Interviewer: What surface of the target does this minibinder cover?

Designer: The target is a DUF7878 domain-containing protein from Macrococcus. The binder lies across an isoleucine-rich helix near its C-terminus, neighbouring helices and an acidic loop. All structures and binding outcomes here come from computation, not measurement.

Interviewer: The target sequence is MLNFDFHLVESPMDQLSDEERSKPGNFMALDANLKIKYNNTIYFDEDIAIIEFWLQLNDWLNKRDYESFHYYTIEVEDEYNPLISISPKDECYQITSPFLESEITLIDYKAGIDKKLLQLRDNMRVVIEQYIQKDISIYEVNTIEKIIKKIIEAD

The starting binder is MLEEYEELRRILRERIDDPDFVDFIVEYFAERSERYGVEIPPDLARAALEALRREGLVDPAEIFLALMALFFELRRR

Structure prediction before any mutation:
């Protein structure tokens, strides 16, 4: 049974006031440790830029513009991107990552995984917003990405 | 290297009233440009931020997210 756990990484920002934490220069650097477990065995255990991750996950869960979720991060080399992929396979989702051993297949039923991903998204949002005292759901990530792709194509 | 990012700093100061956040953004991309061998051309950054402005996306965090998306697309080239 696949499970997702996270916690914020200790940070110098832990000493800042609520006002200071709400500044983008502080909160955009916020890291969390993400664990992906199967039957209590940890198969993925990496630090992620939690706001970058949450925004991409939230966009996918709300819009489902594409069938697979691919988390791309600026923080790793291109060969390690996407860092996490969640792709449909029959009635299941399969999770892949460059950090998984090639023999390991993380797969579980879509309905169960969808519920757990919604819970992860909601729990991350609560933790992030309590830490930074700011609503992060207002950012138009998909619109921004479309604008940037047009700029690149015209270049 | 720092001269190239001084133009980015100027572009960002036109749109972001928070000088500490402008410094953060410039340093963020300067480090990653050296690490990955990719630079954000100032003309491209300016075009991106103007396109965001036309869509009403003027929040400093949205500007930063746009530059991250731009940097990622440039790396994929």
């Amino acid at each position: 049974m696949l499970n997702f756990d996270f916690h914020l990484v200790e940070s110098p920002m832990d000493q800042l006031s609520d006002e200071e934490r709400s500044k983008p220069g502080n909160f955009m650097a916020l890291d969390a440790n993400l664990k992906i477990k199967y039957n209590n065995t940890i198969y993925f255990d990496e630090d992620i830029a939690i706001i970058e991750f949450w925004l991409q996950l939230n966009d996918w869960l709300n819009k489902r513009d594409y069938e697979s979720f691919h988390y791309y991060t600026i923080e790793v080399e291109d060969e390690y991107n996407p860092l996490i992929s969640i792709s449909p396979k029959d009635e299941c989702y399969q999770i892949t990552s460059p950090f998984l051993e090639s023999e390991i297949t993380l797969i579980d039923y879509k309905a169960g995984i969808d519920k757990k991903l919604l819970q992860l998204r909601d729990n991350m949002r609560v933790v992030i917003e309590q830490y930074i005292q700011k609503d992060i759901s207002i950012y138009e990530v998909n619109t921004i990405e479309k604008i940037i792709k047009k700029i690149i194509e015209a270049d | 290297m720092l001269e190239e990012y001084e133009e980015l700093r100027r572009i960002l100061r036109e749109r972001i009233d928070d000088p500490d956040f402008v410094d953060f953004i410039v340093e963020y991309f300067a480090e990653r440009s050296e690490r990955y061998g990719v630079e954000i051309p100032p003309d491209l950054a300016r075009a991106a931020l103007e396109a965001l402005r036309r869509e009403g996306l003027v929040d400093p965090a949205e500007i930063f997210l746009a530059l991250m998306a731009l940097f990622f697309e440039l790396r994929r080239r």

Each variant mutates the binder's parent sequence, the best so far. Binder Ala48, in helix 3, grazes target Ile148 and Ile151. Would glutamate in place of Ala48 make the binder better?

Designer: Probably not; predicted binding is far worse. No reliable complex emerges, perhaps because there is little room beside those isoleucines for a larger, charged group.

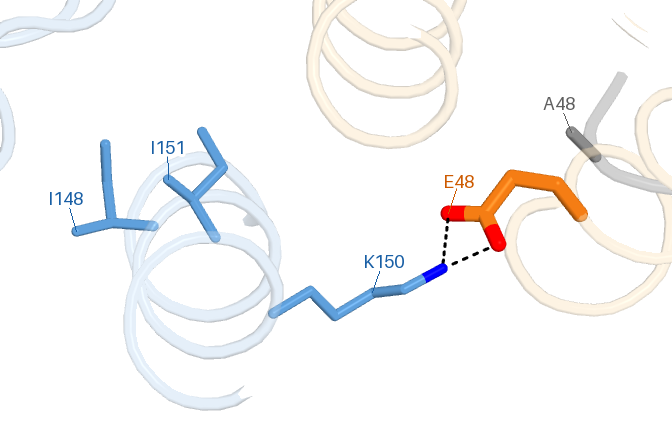
Glutamate in place of Ala48 near target Ile148 and Ile151, with the old side chain gray, the new one orange and target residues blue. Each close-up shows one of several predicted models, with close polar atoms joined by dashes; a bond that most other predictions lack is treated as absent in the text.

Interviewer: Binder Leu52, also in helix 3, rests against target Ile147. Tell me whether glutamate in place of Leu52 affects binding.

Designer: It seems to: predicted binding weakens sharply, and the binder's placement becomes uncertain. Burying a carboxylate against isoleucine probably costs too much desolvation.

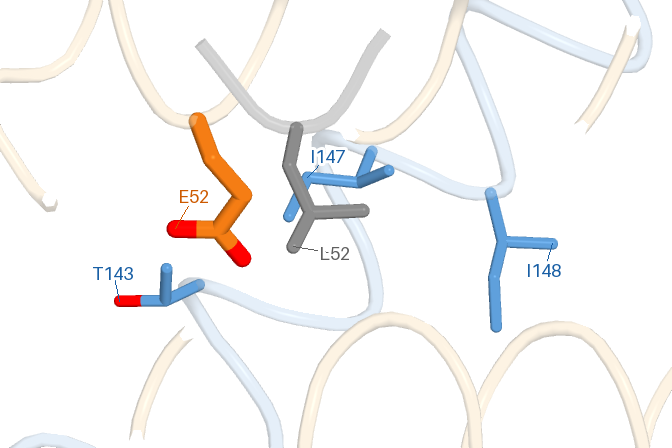
Glutamate in place of Leu52, with target Thr143, Ile147 and Ile148.

Interviewer: Binder Tyr36, in helix 2, lies against target Val76 and Glu77. Does lysine in place of Tyr36 favour or disfavour binding?

Designer: Neither, in the prediction. The lysine forms a salt bridge with target Asp78, which may simply offset the ring's lost packing.

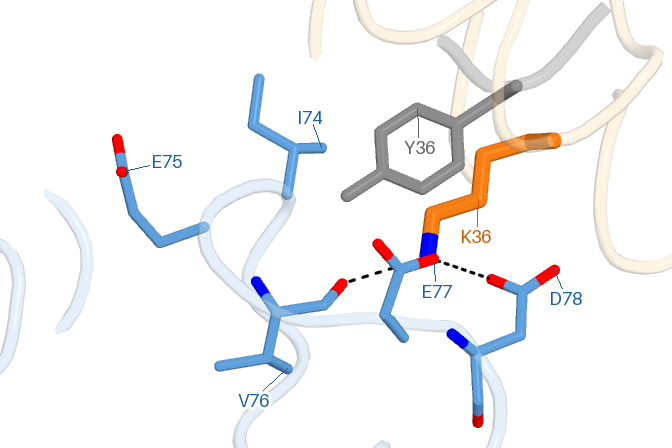
Lysine in place of Tyr36, with the target loop from Ile74 to Asp78.

Interviewer: Binder Asp59, in a loop, just brushes target Tyr139. Rank glycine in place of Asp59 against the parent sequence.

Designer: They look equivalent in the models. Glycine makes no lasting contact, but the aspartate apparently has little to lose here.

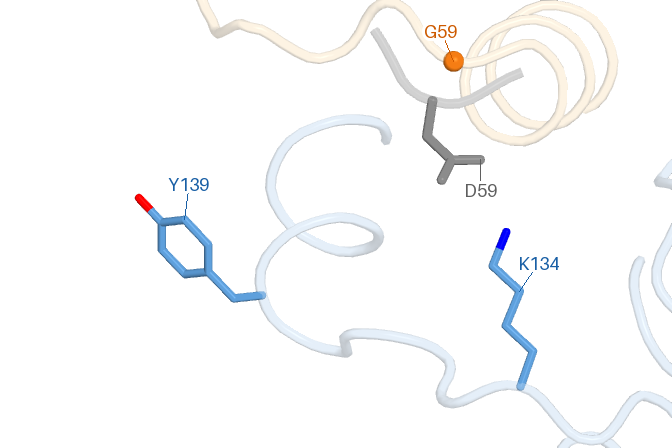
Glycine in place of Asp59, with target Lys134 and Tyr139.

Interviewer: Binder Arg32 meets target Ile74 and pairs with Glu75. In helix 4, Glu62 touches target Tyr139 and Ile144, and Leu65 touches target Met28, Leu55 and Tyr139. Is the binder likely stickier with glutamine in place of Arg32, tryptophan in place of Glu62 and histidine in place of Leu65?

Designer: No, it is predicted to be less sticky, and its pose shifts. Glutamine loses the target, tryptophan adds target Ile136, and histidine meets target Leu55 and Ile144. The lost salt bridge or a polar ring in a greasy patch could be responsible; this variant cannot separate them.

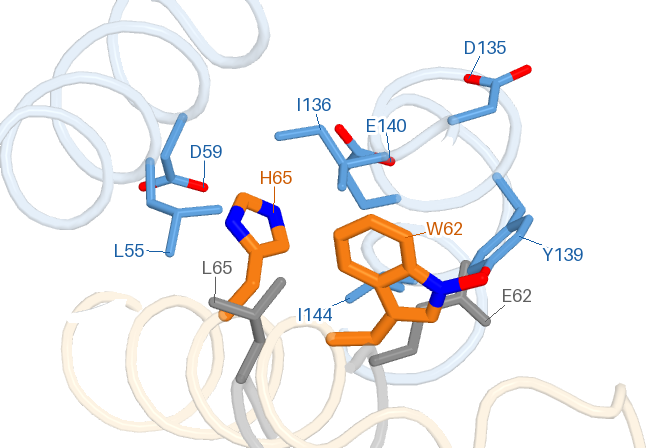
Tryptophan in place of Glu62 and histidine in place of Leu65, with target Leu55, Ile136, Tyr139 and Ile144.

Interviewer: Would tyrosine in place of Glu62, alone against target Tyr139 and Ile144, make the binder better?

Designer: Probably not; predicted binding looks unchanged. Tyrosine keeps both neighbours and hydrogen-bonds to the backbone of target Ile138, but packing lost elsewhere may cancel that gain.

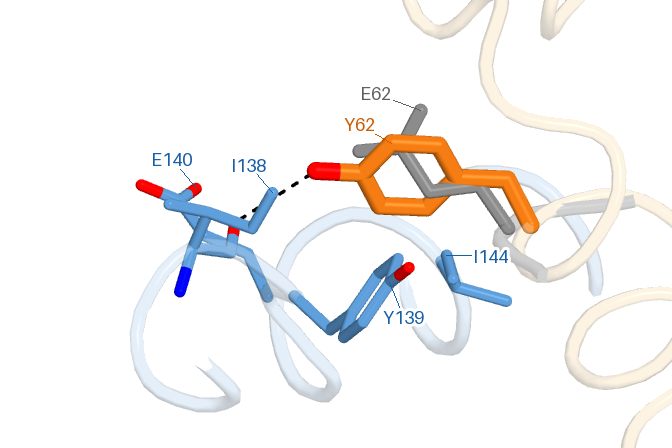
Tyrosine in place of Glu62, with target Ile138, Tyr139 and Ile144.

Interviewer: Binder Ala47, in helix 3, scarcely reaches target Ile151. Tell me whether glutamate in place of Ala47 affects binding.

Designer: It seems to: predicted binding improves, so this becomes the parent sequence. Glutamate now lies against that isoleucine, plausibly using its methylene groups while its charge stays in water.

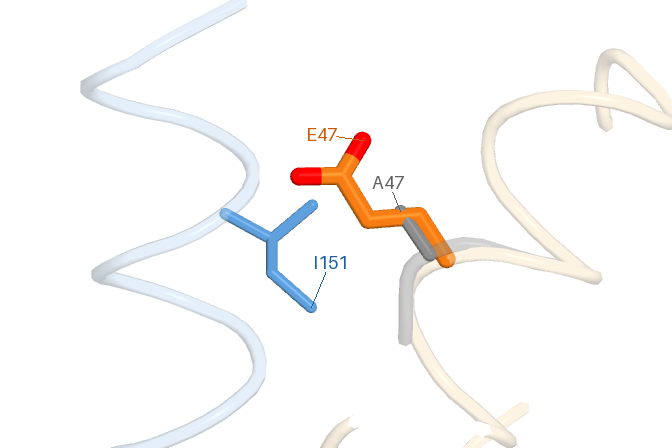
Glutamate in place of Ala47, with target Ile151.

Interviewer: Binder Arg54, in the same helix, has no persistent target contact. Comment on whether glutamate in place of Arg54 favours binding.

Designer: It is predicted neither to help nor to hurt. Glutamate also stays clear of the target, probably too distant for the charge reversal to matter.

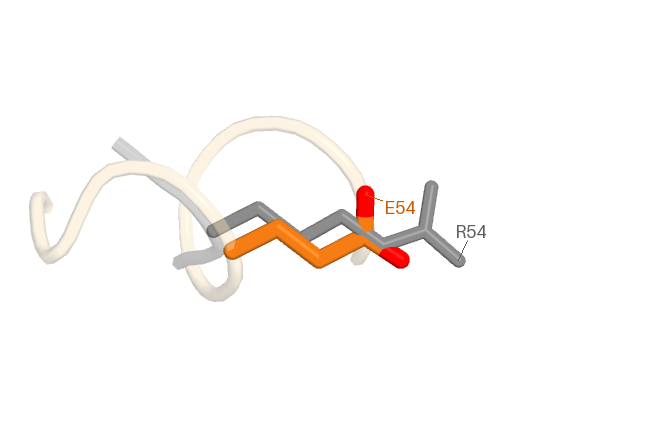
Glutamate in place of Arg54, with no target residue close enough to draw.

Interviewer: The binder's terminal Arg77 touches target Ile152, hydrogen-bonds to its backbone and pairs with Asp155. Which binds more strongly, phenylalanine in place of Arg77 or the parent sequence?

Designer: The parent sequence, by a wide predicted margin. Phenylalanine keeps only the packing on target Ile152, and binder Glu47 now sits near the like-charged target Asp155. This end of the target helix apparently wants a positive hydrogen-bond donor.

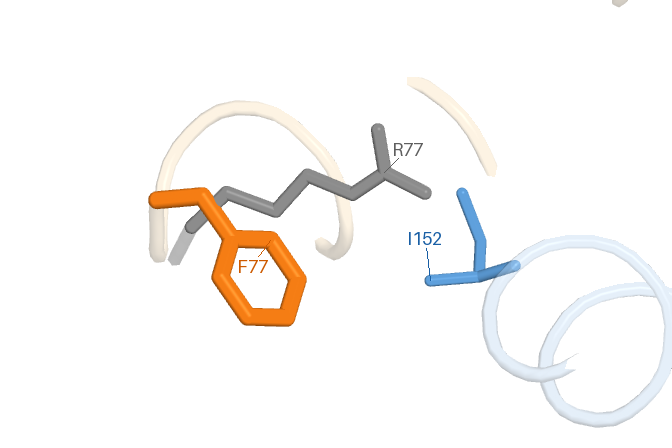
Phenylalanine in place of Arg77 beside target Ile152, with the old binder laid onto the new pose.

Interviewer: In helix 4, Met68 touches target Ile74, Ala69 touches target Ile148, and Phe72 touches target Tyr72 and Asn81. Is the binder likely stickier with leucine in place of Met68, arginine in place of Ala69 and serine in place of Phe72?

Designer: No, likely less sticky, the models say. Leucine keeps its contact, arginine pairs with target Glu145 but approaches Lys149, and serine lets go of the target. Repulsion or lost aromatic packing might explain it, though neither is isolated.

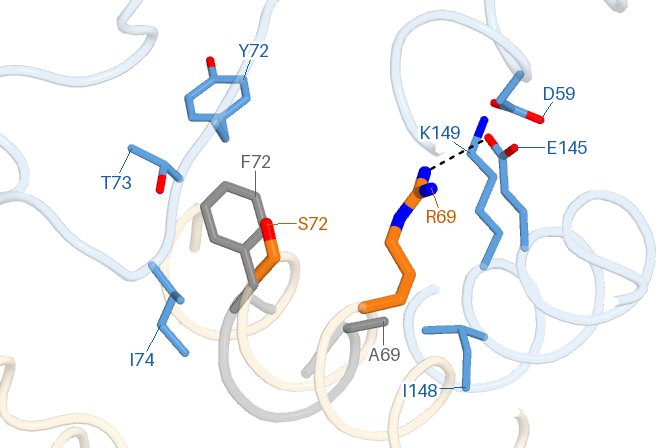
Arginine in place of Ala69 and serine in place of Phe72, with target Tyr72, Glu145, Ile148 and Lys149.

Interviewer: The binder's loop residue Leu57 skims target Thr143, Ile144 and Ile147. Ala61 touches target Pro24 and Tyr139, and Glu73 touches target Lys149 and Ile152. Would phenylalanine in place of Leu57, isoleucine in place of Ala61 and tyrosine in place of Glu73 make it better?

Designer: Probably, yes; the predicted gain is large, and all three enter the parent sequence. Phenylalanine settles onto those three neighbours plus target Glu140, isoleucine reaches target Phe27 and Lys134, and tyrosine keeps the glutamate's partners. Greater nonpolar coverage is a plausible reason, but the credit belongs to the set.

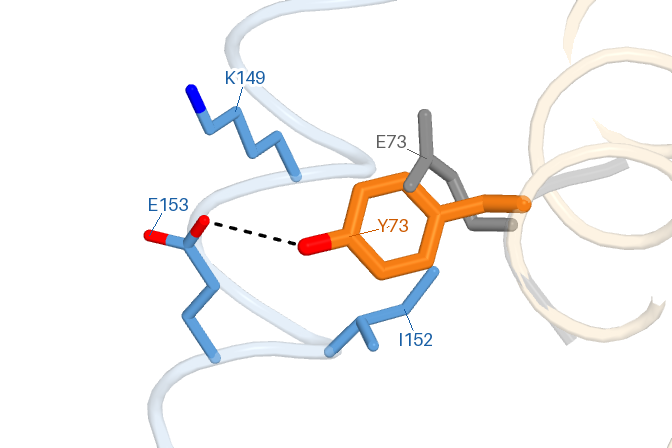
Tyrosine in place of Glu73 near target Lys149 and Ile152, with the old binder laid onto the new pose.

Interviewer: In this parent's model, binder Arg35 in helix 2 hydrogen-bonds to the backbone of target Ile74 and Val76 and pairs with Asp78. Tell me whether leucine in place of Arg35 affects binding.

Designer: It seems to: predicted binding weakens greatly. Leucine retains only packing against target Ile74, probably leaving the acidic loop short of polar partners.

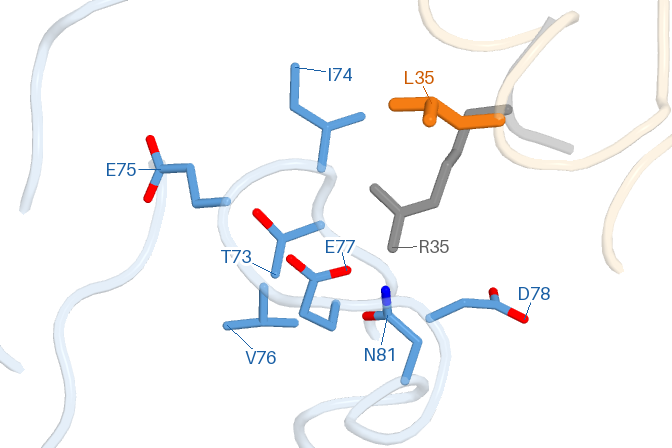
Leucine in place of Arg35, with target Ile74, Val76 and Asp78.

Interviewer: Binder Glu55, in helix 3, leans on target Ile147. Does arginine in place of Glu55 favour or disfavour binding?

Designer: It strongly disfavours binding in the prediction. Arginine touches the same isoleucine, so the contacts don't explain the drop.

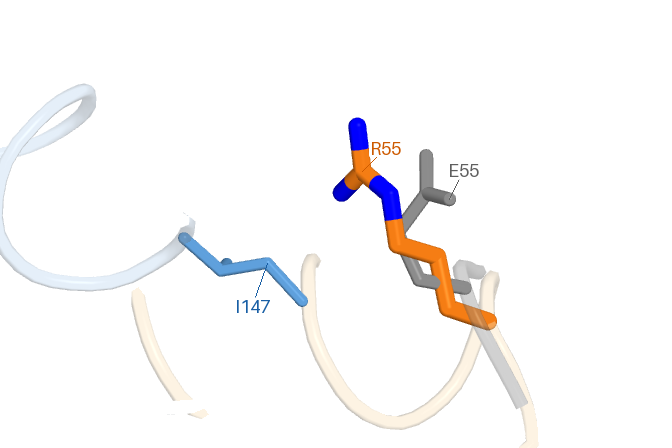
Arginine in place of Glu55, with target Ile147.

Interviewer: Binder Ala48 grazes target Ile148 and Ile151, binder Asp59 now pairs with target Lys134, and binder Ala66 touches target Ile148. Rank leucine in place of Ala48, leucine in place of Asp59 and glutamine in place of Ala66, together, against the parent sequence.

Designer: The parent sequence is predicted to bind far more strongly; the variant finds no dependable pose. Crowding at either alanine would fit, as with glutamate at position 48, but the lost salt bridge may also matter.

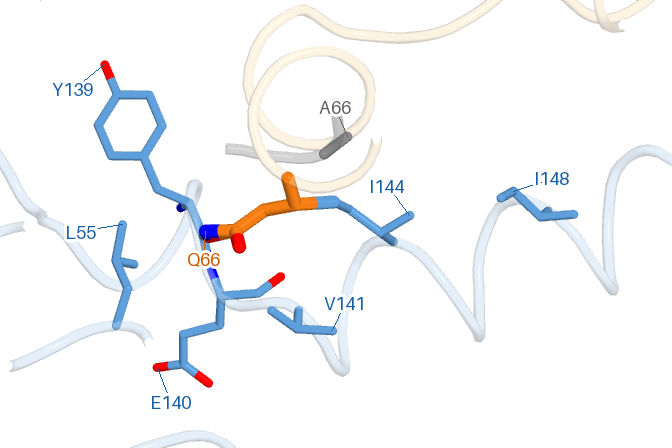
Glutamine in place of Ala66, with target Tyr139, Ile144 and Ile148.

Interviewer: Binder Arg76, ending helix 4, pairs with target Asp59 and touches target Tyr66. Is tyrosine in place of Arg76 likely to make the binder stickier?

Designer: No, predicted stickiness falls steeply. Tyrosine lies against target Asp78 and hydrogen-bonds to Asn81, which apparently cannot replace a positive charge on this acidic surface.

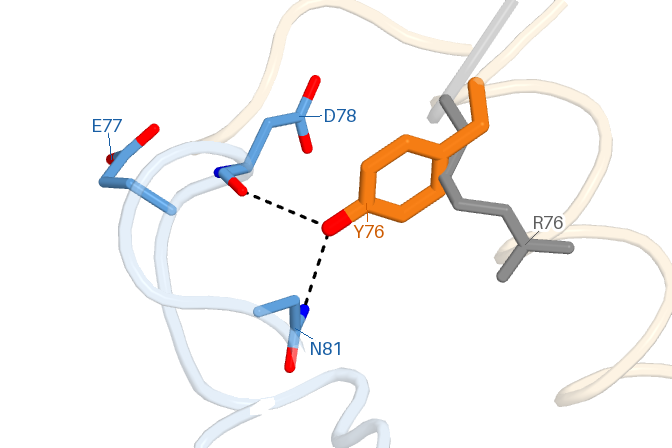
Tyrosine in place of Arg76 near target Asp78 and Asn81, with the old binder laid onto the new pose.

Interviewer: Binder Met68 now sits against target Met28, Glu52 and Leu55. Would lysine in place of Met68 make the binder better?

Designer: Probably, yes; predicted binding improves, and lysine joins the parent sequence. It forms a salt bridge with target Glu52 and lies along Ile74, probably supplying a countercharge that methionine cannot while keeping some nonpolar contact.

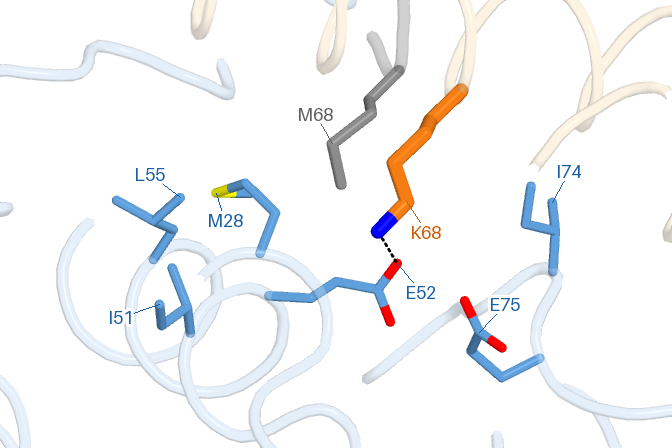
Lysine in place of Met68, with target Met28, Glu52, Leu55 and Ile74.

Interviewer: Binder Phe21 covers target Pro24, Gly25 and Met28, and binder Leu44 touches target Ile151 and Asp155. Binder Tyr73 hydrogen-bonds to target Glu145 and touches Lys149 and Ile152. Tell me whether leucine in place of Phe21, phenylalanine in place of Leu44 and leucine in place of Tyr73 affect binding.

Designer: They seem to: predicted binding weakens. Position 21 keeps only target Pro24, position 44 keeps its partners, and position 73 gains target Ile148 but loses the hydrogen bond. Either lost ring may matter, though they change together.

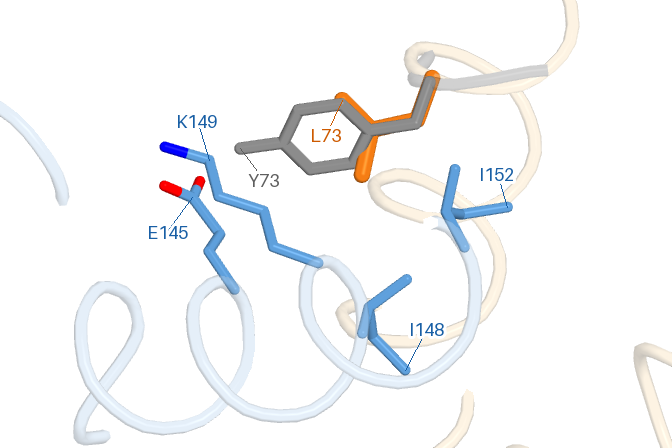
Leucine in place of Tyr73, with target Glu145, Ile148, Lys149 and Ile152.

Interviewer: Binder Phe71, in helix 4, presses against target Ile74. Comment on whether aspartate in place of Phe71 favours or disfavours binding.

Designer: It is predicted to disfavour binding heavily. Aspartate hardly reaches the isoleucine, and binder Tyr36 loses part of its hold on the loop. A short, negative side chain probably suits neither the isoleucine nor its acidic neighbours.

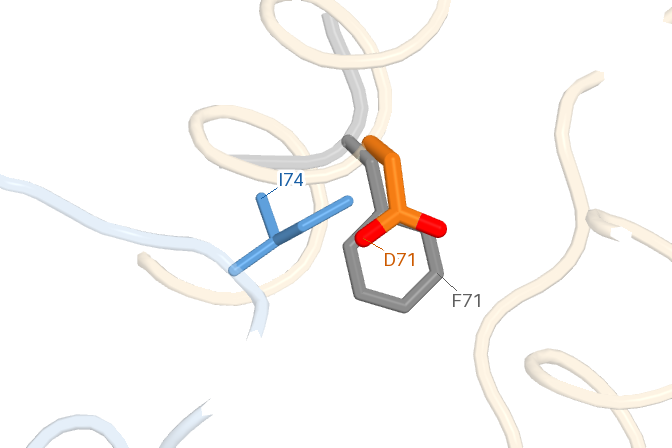
Aspartate in place of Phe71, with target Ile74.

Interviewer: Binder Ile61, in helix 4, contacts target Pro24, Phe27, Lys134 and Tyr139. Rank alanine in place of Ile61 against the parent sequence.

Designer: They look equivalent in the predictions, so isoleucine stays. Alanine keeps only target Tyr139, suggesting that the earlier triple gain owes more to binder Phe57, Tyr73 or both.

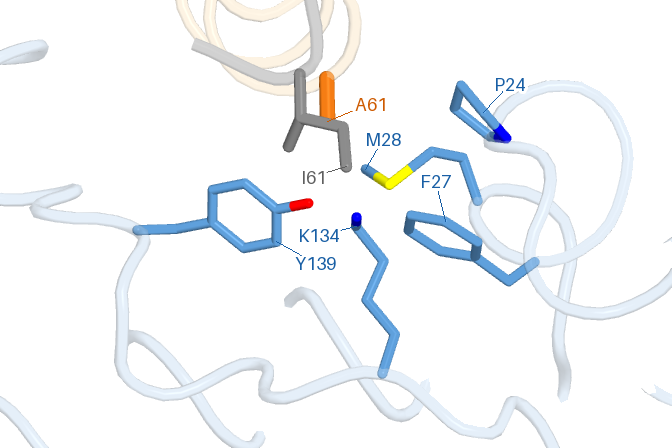
Alanine in place of Ile61, with target Pro24, Phe27, Lys134 and Tyr139.

Interviewer: Which design is best overall?

Designer: The one carrying Glu47, Phe57, Ile61, Lys68 and Tyr73. Its interface is confidently modelled, and it is predicted to bind far better than the start.

Its sequence is MLEEYEELRRILRERIDDPDFVDFIVEYFAERSERYGVEIPPDLAREALEALRREGFVDPIEIFLALKALFFYLRRR

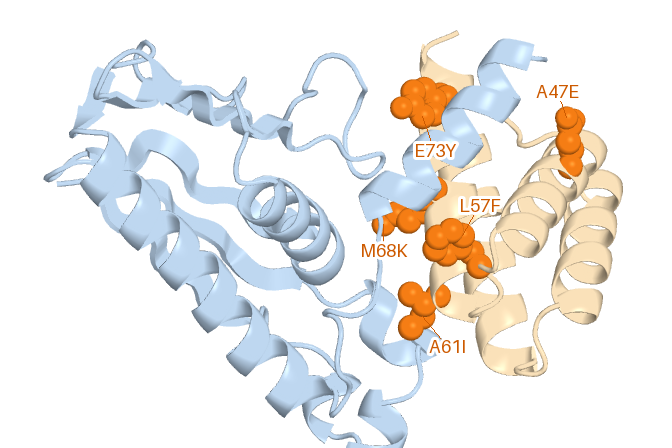
The final complex, with the target pale blue, the binder pale orange and side chains that differ from the start as orange spheres.

Interviewer: What does this target want from a binder?

Designer: The predictions favour nonpolar cover for its isoleucines: binder Leu52 on target Ile147, binder Phe71 on target Ile74, and probably rings at binder positions 57 and 73. Binder position 48 seems best kept small, while glutamate suits 47 and 55.

They also favour positive charges facing the target's acids: lysine at binder position 68 for target Glu52, and arginines at 35, 76 and 77, although Arg35's contacts do not persist in the final model. Binder positions 36, 54, 59, 61 and 62 tolerate the single mutations tried. The changes to avoid are carboxylates at 48, 52 or 71, arginine at 55, and trading those three arginines for uncharged side chains.